The starting design was an 87-residue minibinder, modelled against large ribosomal subunit protein mL53 from Dothideomycetes. All structures and binding outcomes described here were computational predictions, and none came from an assay.

Target sequence, possibly a single domain of the protein: MLTKYITTVTTSFSPFNPRSGKTARTFLAMLPPNARADGMTIDVKLLPRAQMNLPATLGLKFKDGKELKLDLEKLKIREIQNEVDRHSRTLKRKEDLTGN

Starting binder sequence: GKDEREALKTMKQIEALIRELRKDNESKRIQRKIKRKVREMALIGKKGSRSVLNMVKLYALTVLIVLRLINPGLAIEVKNIVIAILG

Folding the sequences together gives this model.
């Protein structure tokens, strides 16, 4: 998963629900450990137990200002990776073209 | 039960400490408090019912994932504490 062009990761999920938060936890675990040091803003809201049945959310912002709101009820981790890489490759191509 | 309530109270305290750590990623005071509370939570889970143990394990996994993104060194120390108590 190409994370270079991601500037913000925003997620909310419940640590008390093993199913609803699985994809969000997996996505966070896939981020490089130096992501925050490299300037990525990572905002994780852990839902309290009373709200454990609320759906998990994942929002991404890229360097060009594009925002993705990914539906964790419909998308599995592989599909989320594909959506991220789809936009990241577009930005990489633009960067490569302007850099000649 | 009482074990569940004590575990939930400890988890709420851990969550608050993680929020404080995000403001100051290198605070040794906050790091020590997190380690102490994680140890307390793990002991409650070890002595608790199966459902309390499962809840503690899932919460500990979540804490480790989040801590890795804030302070990787602390995440390793906390992982060692969890393994030492829960296996």
């Amino acid at each position: 998963m190409l994370t270079k062009y991601i500037t913000t990761v925003t997620t909310s999920f419940s640590p008390f629900n093993p199913r609803s938060g699985k994809t969000a936890r997996t996505f966070l675990a896939m981020l490089p450990p130096n992501a925050r040091a490299d300037g990525m803003t990572i905002d994780v809201k852990l839902l309290p137990r009373a709200q454990m049945n609320l759906p998990a959310t994942l929002g991404l912002k890229f360097k060009d200002g594009k925002e993705l709101k990914l539906d964790l009820e419909k998308l599995k981790i592989r599909e989320i990776q594909n959506e991220v890489d789809r936009h990241s490759r577009t930005l990489k191509r633009k960067e490569d073209l302007t850099g000649n | 039960g009482k074990d569940e309530r004590e575990a939930l109270k400890t988890m709420k305290q851990i969550e608050a400490l993680i929020r404080e750590l995000r403001k100051d990623n290198e605070s040794k005071r906050i790091q020590r408090k997190i380690k102490r509370k994680v140890r307390e939570m793990a002991l409650i889970g070890k002595k608790g019912s199966r459902s309390v143990l499962n809840m503690v394990k899932l919460y500990a996994l979540t804490v480790l994932i989040v801590l890795r993104l804030i302070n990787p060194g602390l995440a390793i120390e906390v992982k060692n504490i969890v393994i030492a108590i829960l296996g």

The binder sat on the target mainly through helix 3. Its Met55, Leu58, Tyr59 and Thr62 lay around the target loop containing Pro15 and Phe16, while its Ile65, Arg68 and Leu69 met the region around target Leu28. From helix 1, binder Leu8 and Met11 reached target Phe16, binder Glu4 paired with target Arg49, and binder Arg22 lay near target Arg36. Each variant carried one edit to the binder and was compared with the baseline, the best design up to that point.

## Variant 1: asparagine 25 to proline

Binder Asn25, in a loop, only grazed target Arg36. As a result of the edit to proline, predicted affinity was gained, and the variant became the baseline. Pro25 rested against the arginine. Its ring probably supplied a compact packing surface and may also have stiffened the loop.

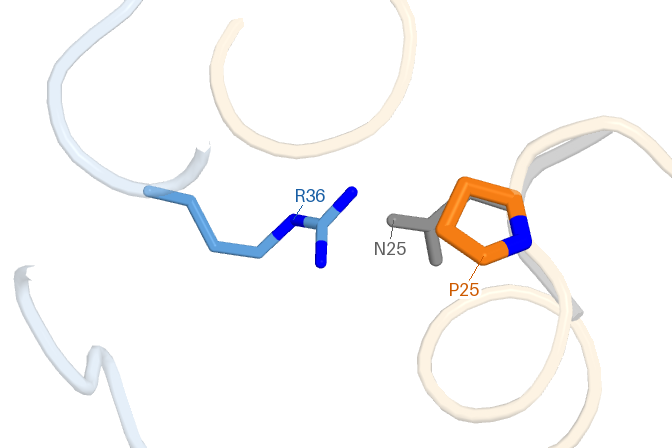
Asparagine 25 to proline beside target Arg36, with the old side chain in gray, the new one in orange and the target in blue. Each close-up shows one of several predicted models, with close polar atoms joined by dashes; the text goes by what most predictions agree on, which may be fewer bonds.

## Variant 2: leucine 8 to glutamate

Binder Leu8, in helix 1, lay against target Phe16 and Arg49. Glutamate was computed against the baseline, and the outcome was negative for binding. Glu8 kept the contact with Arg49 and formed a salt bridge to it, but no longer reached Phe16. The charge pair apparently did not repay the lost hydrophobic packing.

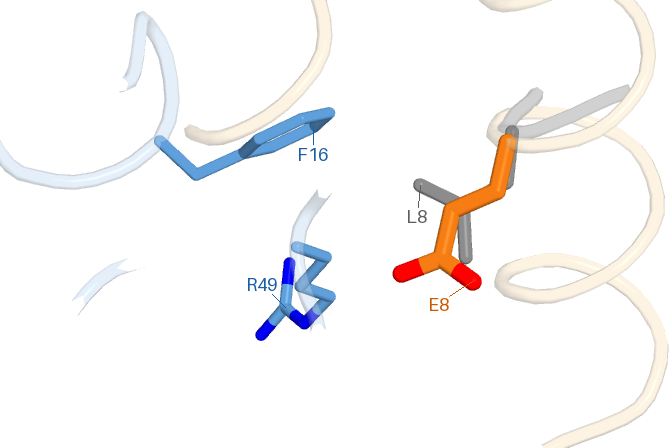
Leucine 8 to glutamate, with target Phe16 and Arg49.

## Variant 3: leucine 58 to phenylalanine

In helix 3, binder Leu58 touched Pro15, Phe16 and Pro18 of the target loop. Applied here, phenylalanine was predicted to be strongly detrimental to binding. The complex could not be modelled with confidence, so the new contacts were unknown. A rigid aromatic ring may have been too bulky for the site.

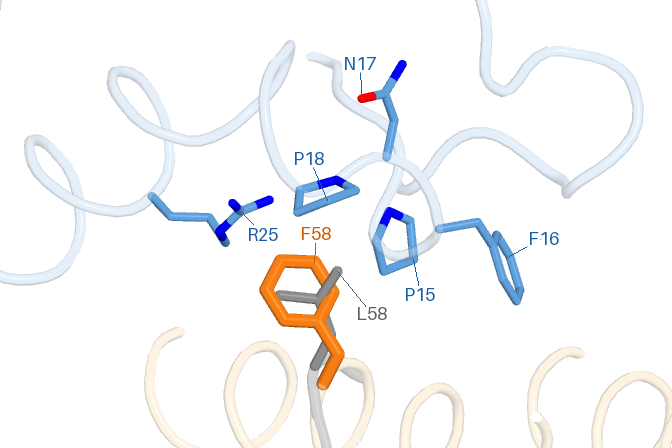
Leucine 58 to phenylalanine, with target Pro15, Phe16, Asn17, Pro18 and Arg25.

## Variant 4: isoleucine 65 to tyrosine

Binder Ile65, in helix 3, rested on the helical target residues Arg25, Leu28 and Ala29. With tyrosine in its place, the binder was expected to bind far more loosely. No reliable bound arrangement emerged. Closely packed helices leave little spare room, and a long ring with a polar tip plausibly held them apart.

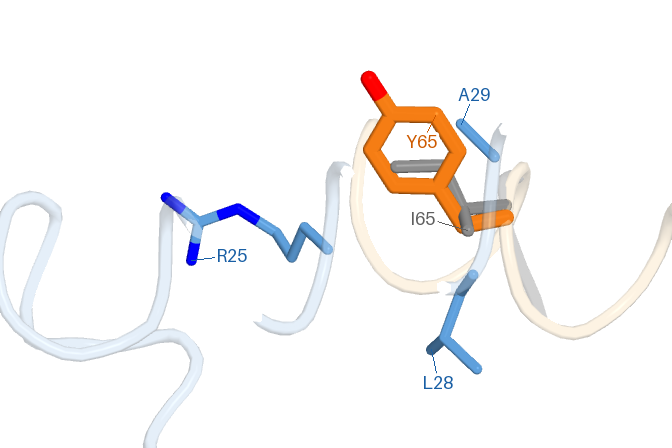
Isoleucine 65 to tyrosine, with target Arg25, Leu28 and Ala29.

## Variant 5: threonine 62 to leucine

Binder Thr62, in helix 3, sat among target Phe13, Pro15 and Leu46. After the edit to leucine, the computed affinity was much lower. The binder's placement became uncertain. Although these nonpolar neighbours should suit leucine chemically, the space between them may have admitted only a small side chain.

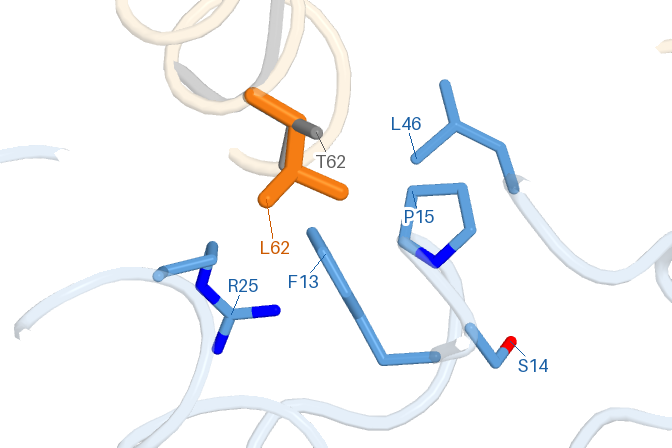
Threonine 62 to leucine, overlaid on the earlier design's pose, with target Phe13, Ser14, Pro15, Arg25 and Leu46.

## Variant 6: tyrosine 59 to tryptophan

In the baseline, Tyr59 of binder helix 3 leaned on target Pro15. The edit to tryptophan resulted in a loss of predicted affinity. Trp59 touched target Phe16 as well as Pro15, so the contacts alone did not explain the decline. The larger ring perhaps fitted the loop less comfortably.

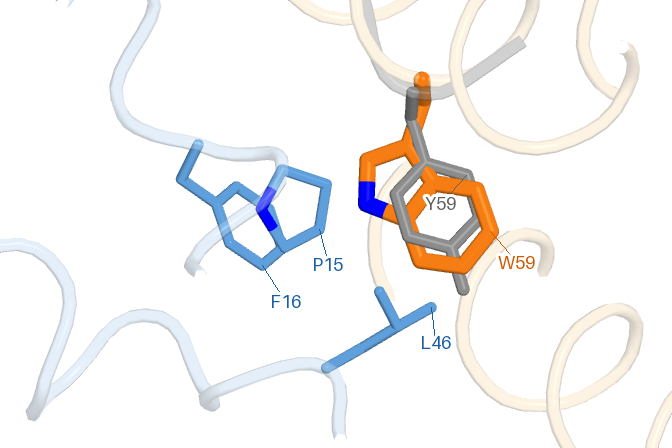
Tyrosine 59 to tryptophan, with target Pro15, Phe16 and Leu46.

## Variant 7: leucine 69 to lysine

Binder Leu69, late in helix 3, occupied a patch formed by target Leu28, Leu31 and Ile42. When lysine was compared with the baseline, the computed outcome was strongly negative for binding. The variant had no dependable position on the target. Burying a charged amine among aliphatic side chains was probably too costly.

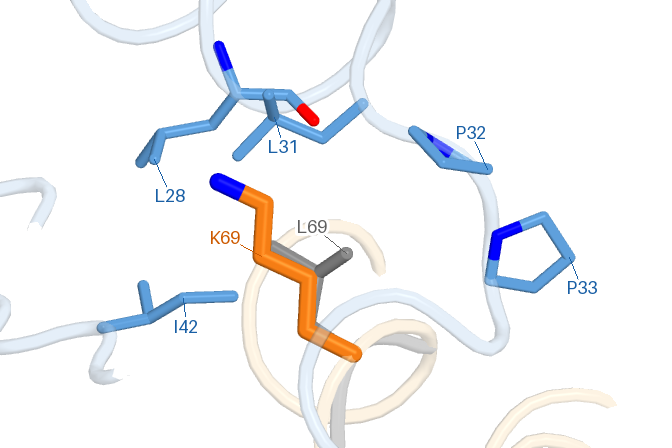
Leucine 69 to lysine, overlaid on the earlier design's pose, with target Leu28, Leu31, Pro32, Pro33 and Ile42.

## Variant 8: tyrosine 59 to isoleucine

Binder Tyr59, still against target Pro15, was next replaced by isoleucine. This edit was predicted to be highly detrimental to binding. It left the geometry of the complex unresolved. Aromatic rings stack well on proline, and losing that interaction could explain why isoleucine fared worse than tryptophan.

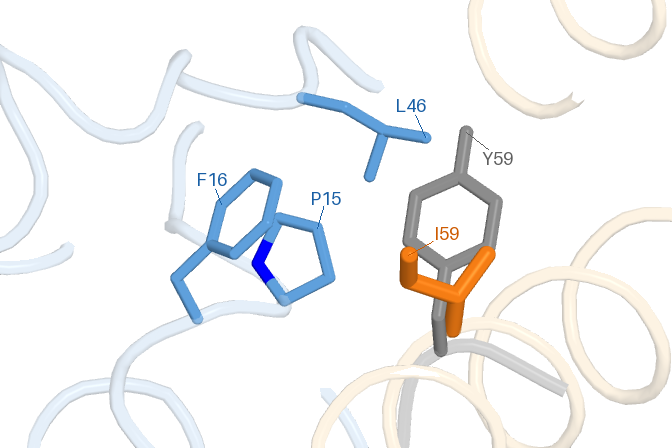
Tyrosine 59 to isoleucine, with target Pro15, Phe16 and Leu46.

## Variant 9: leucine 69 to methionine

Methionine replaced binder Leu69, which had contacted target Leu28, Leu31 and Ile42. So edited, the binder was modelled as binding far more loosely. Its new contacts could not be reliably assigned. Because methionine is also nonpolar, the result suggested that the patch needed the branched shape of leucine as well as its hydrophobicity.

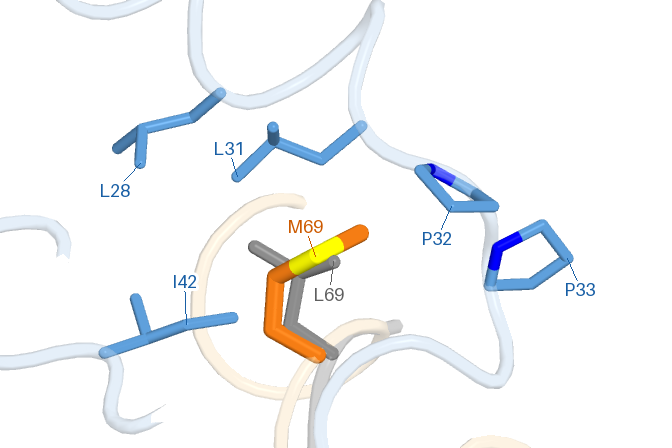
Leucine 69 to methionine, with target Leu28, Leu31, Pro32, Pro33 and Ile42.

## Variant 10: leucine 58 to alanine

Binder Leu58, which covered target Pro15, Phe16 and Pro18, was shortened to alanine. After this edit, the predicted affinity was much lower. No trustworthy model of the complex was obtained. A methyl group probably fell short of the loop, and together with the phenylalanine result this pointed to a preference for intermediate size.

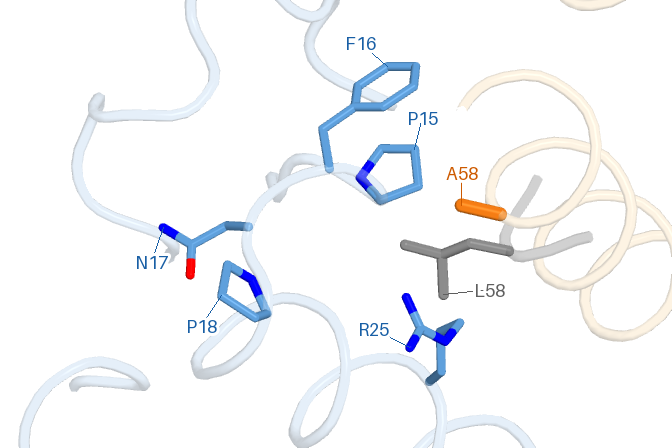
Leucine 58 to alanine, with target Pro15, Phe16, Asn17, Pro18 and Arg25.

## Variant 11: threonine 62 to glutamate

Glutamate took the place of binder Thr62 beside target Phe13, Pro15 and Leu46. As a result, a great deal of computed affinity was lost. How the variant would sit remained unclear. Glutamate is longer than threonine and charged, so it may have combined the crowding suspected for leucine with the cost of burying a carboxylate.

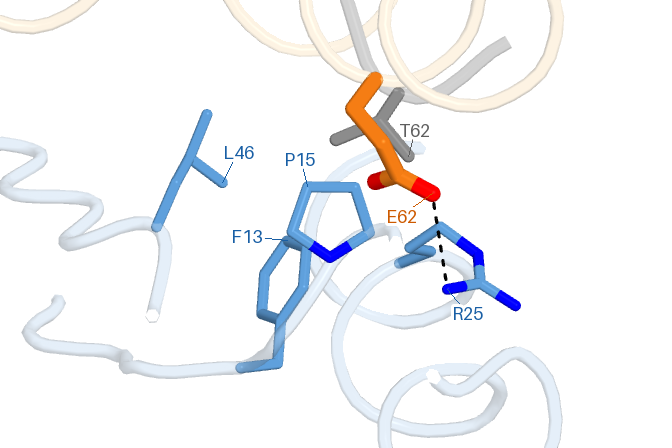
Threonine 62 to glutamate, with target Phe13, Pro15, Arg25 and Leu46.

## Variant 12: arginine 68 to leucine

Binder Arg68, in helix 3, hydrogen-bonded to the backbone of target Leu28, Ala29 and Leu31 and also lay against Ala29. Computed against the baseline, leucine was strongly negative for binding. No well-defined complex resulted. The arginine appeared to cap carbonyl groups exposed at the end of a target helix, which a hydrocarbon side chain cannot do.

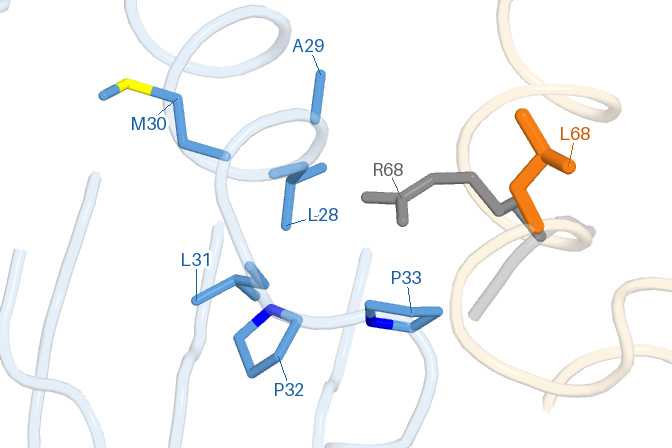
Arginine 68 to leucine, with the target stretch from Leu28 to Pro33.

## Variant 13: leucine 69 to alanine

Binder Leu69 was trimmed to alanine where it met target Leu28, Leu31 and Ile42. The edit was predicted to be severely detrimental to binding. The binder could not be placed with any certainty. Alanine probably left the patch unfilled, consistent with the close fit to leucine inferred from lysine and methionine.

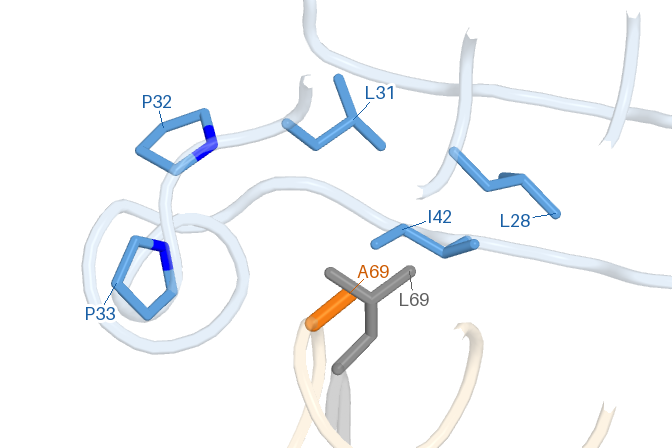
Leucine 69 to alanine, with target Leu28, Leu31, Pro32, Pro33 and Ile42.

## Variant 14: glutamate 4 to tryptophan

Binder Glu4, early in helix 1, formed a salt bridge with target Arg49. With tryptophan there, the binder was expected to bind more loosely. Trp4 lay against the arginine, and elsewhere binder Pro72 met target Pro33. The added packing seemingly did not make up for the lost charge attraction.

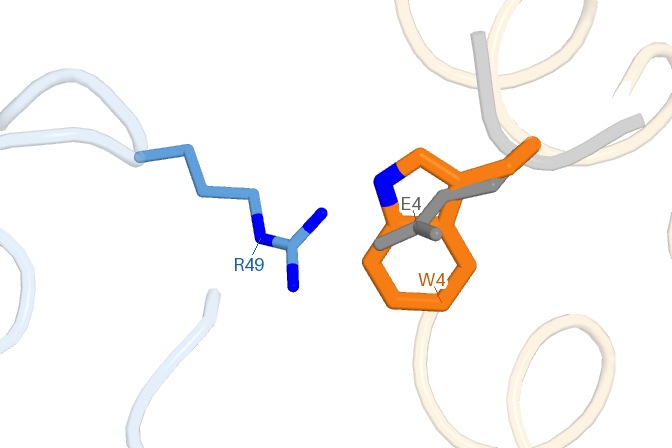
Glutamate 4 to tryptophan, with target Arg49.

## Variant 15: tyrosine 59 to phenylalanine

Phenylalanine removed only the hydroxyl from binder Tyr59, the neighbour of target Pro15. After the edit, the modelled affinity was lower. Phe59 still rested on the proline, so the contacts offered no explanation. As with tryptophan, the loss was milder than with isoleucine, suggesting that the ring mattered most and the hydroxyl added something further.

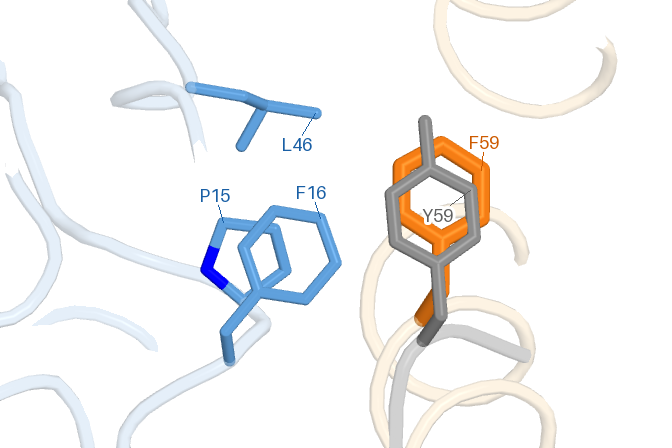
Tyrosine 59 to phenylalanine, with target Pro15, Phe16 and Leu46.

## Variant 16: arginine 19 to glutamate

Binder Arg19, in helix 1, made no consistent contact with the target. As a result of the edit to glutamate, predicted affinity was gained, and Glu19 joined Pro25 in the baseline. Glu19 also lacked a steady partner, although binder Pro72 came against target Pro33. No direct contact accounted for the gain, but reversing the charge may have eased longer-range repulsion from basic target residues.

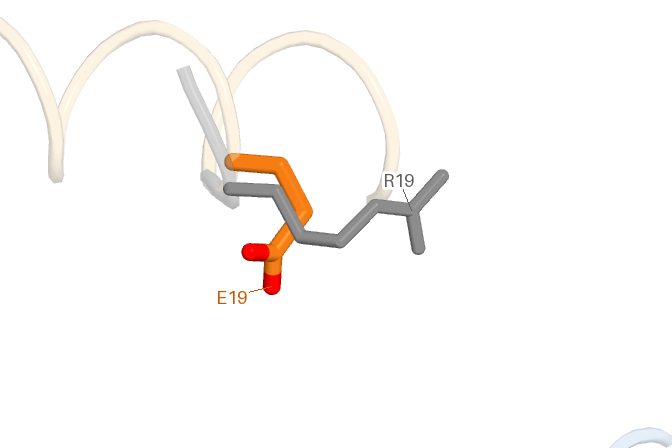
Arginine 19 to glutamate, with no target residue near enough to be drawn.

## Variant 17: arginine 22 to glutamine

Binder Arg22, in helix 1, lay close to the similarly charged target Arg36. With glutamine at this position, the binder was predicted to bind far more tightly, and the edit was carried forward. Gln22 packed against Val44 in a target strand and hydrogen-bonded to its backbone, so a repulsion had probably been exchanged for a favorable polar contact.

The wider interface also shifted. Binder Glu15, Thr62 and Val66 gained contacts with target Pro48, Arg25 and Val44, respectively, while binder Leu8 left target Phe16 and binder Leu58 left target Pro15 and Phe16.

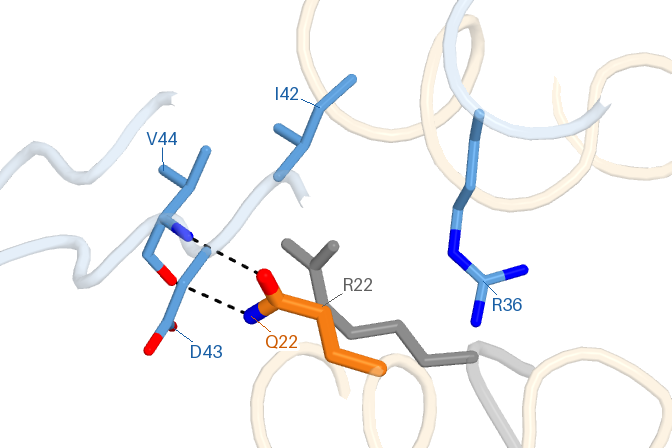
Arginine 22 to glutamine, with target Arg36, Ile42, Asp43 and Val44.

## Variant 18: isoleucine 70 to glutamine

Binder Ile70, in helix 3, made only glancing contact with target Arg36. After the edit to glutamine, the computed affinity was much lower, and the baseline was retained. Gln70 touched the arginine just as lightly, but binder Glu15 and Gln22 lost their packing against target Pro48 and Val44. Meanwhile, binder Leu8, Leu58 and Arg68 picked up target Phe16, Pro18 and Ala29, respectively. The isoleucine may have acted indirectly, by holding the binder's own helices in position.

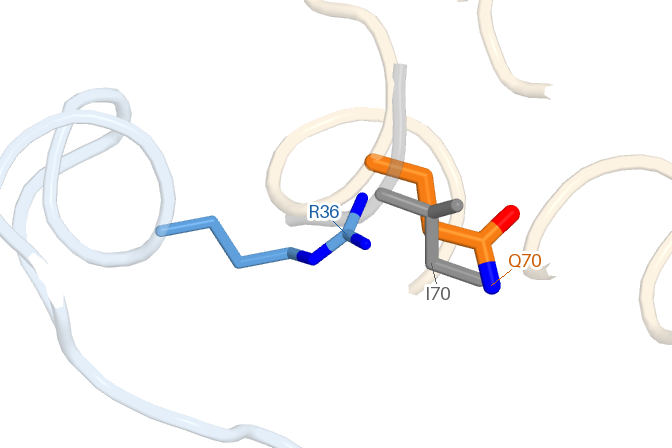
Isoleucine 70 to glutamine, with target Arg36.

## The final design and the target's preferences

The best design was variant 17, whose predicted binding was far better than that of the start. It combined asparagine 25 to proline, arginine 19 to glutamate and arginine 22 to glutamine. Its interface was modelled with confidence, and in it binder Glu19 formed a salt bridge with target Lys45, a pairing not seen when that edit was introduced.

Final binder sequence: GKDEREALKTMKQIEALIEELQKDPESKRIQRKIKRKVREMALIGKKGSRSVLNMVKLYALTVLIVLRLINPGLAIEVKNIVIAILG

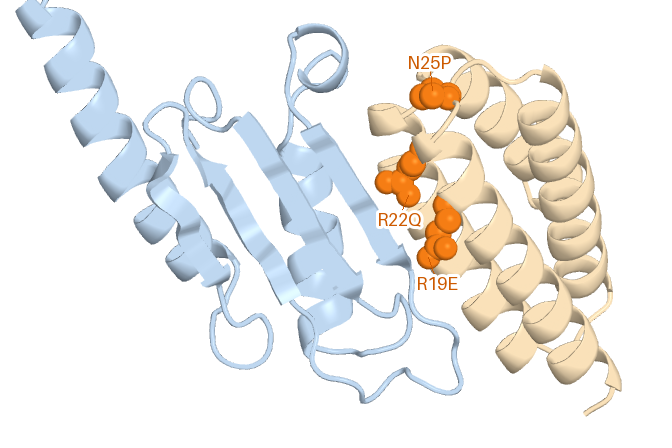
The whole final complex, with the target in pale blue, the binder in pale orange and side chains differing from the start as orange spheres.

The predictions favored a binder whose helix 3 carried the interface through closely fitted side chains. They preferred a medium-sized aliphatic residue at Leu58, an aromatic ring at Tyr59 against target Pro15, and a small, uncharged residue at Thr62, which in the final design also hydrogen-bonded to target Arg25. Further along, they favored branched hydrophobic residues at binder Ile65 and Leu69 around target Leu28, with binder Arg68 donating hydrogen bonds to the target backbone. Binder Ile70 was preferred to glutamine despite its marginal contact.

Along helix 1 and the following loop, the predictions favored chemistry suited to a basic target surface: glutamate at binder positions 4 and 19, a neutral hydrogen-bonding glutamine at 22 and proline at 25, with leucine retained at 8. They weighed against arginine at 19 or 22, against charged side chains in the nonpolar patches, and against enlarging, shrinking or reshaping the fitted residues of helix 3, even by edits that would usually be considered conservative.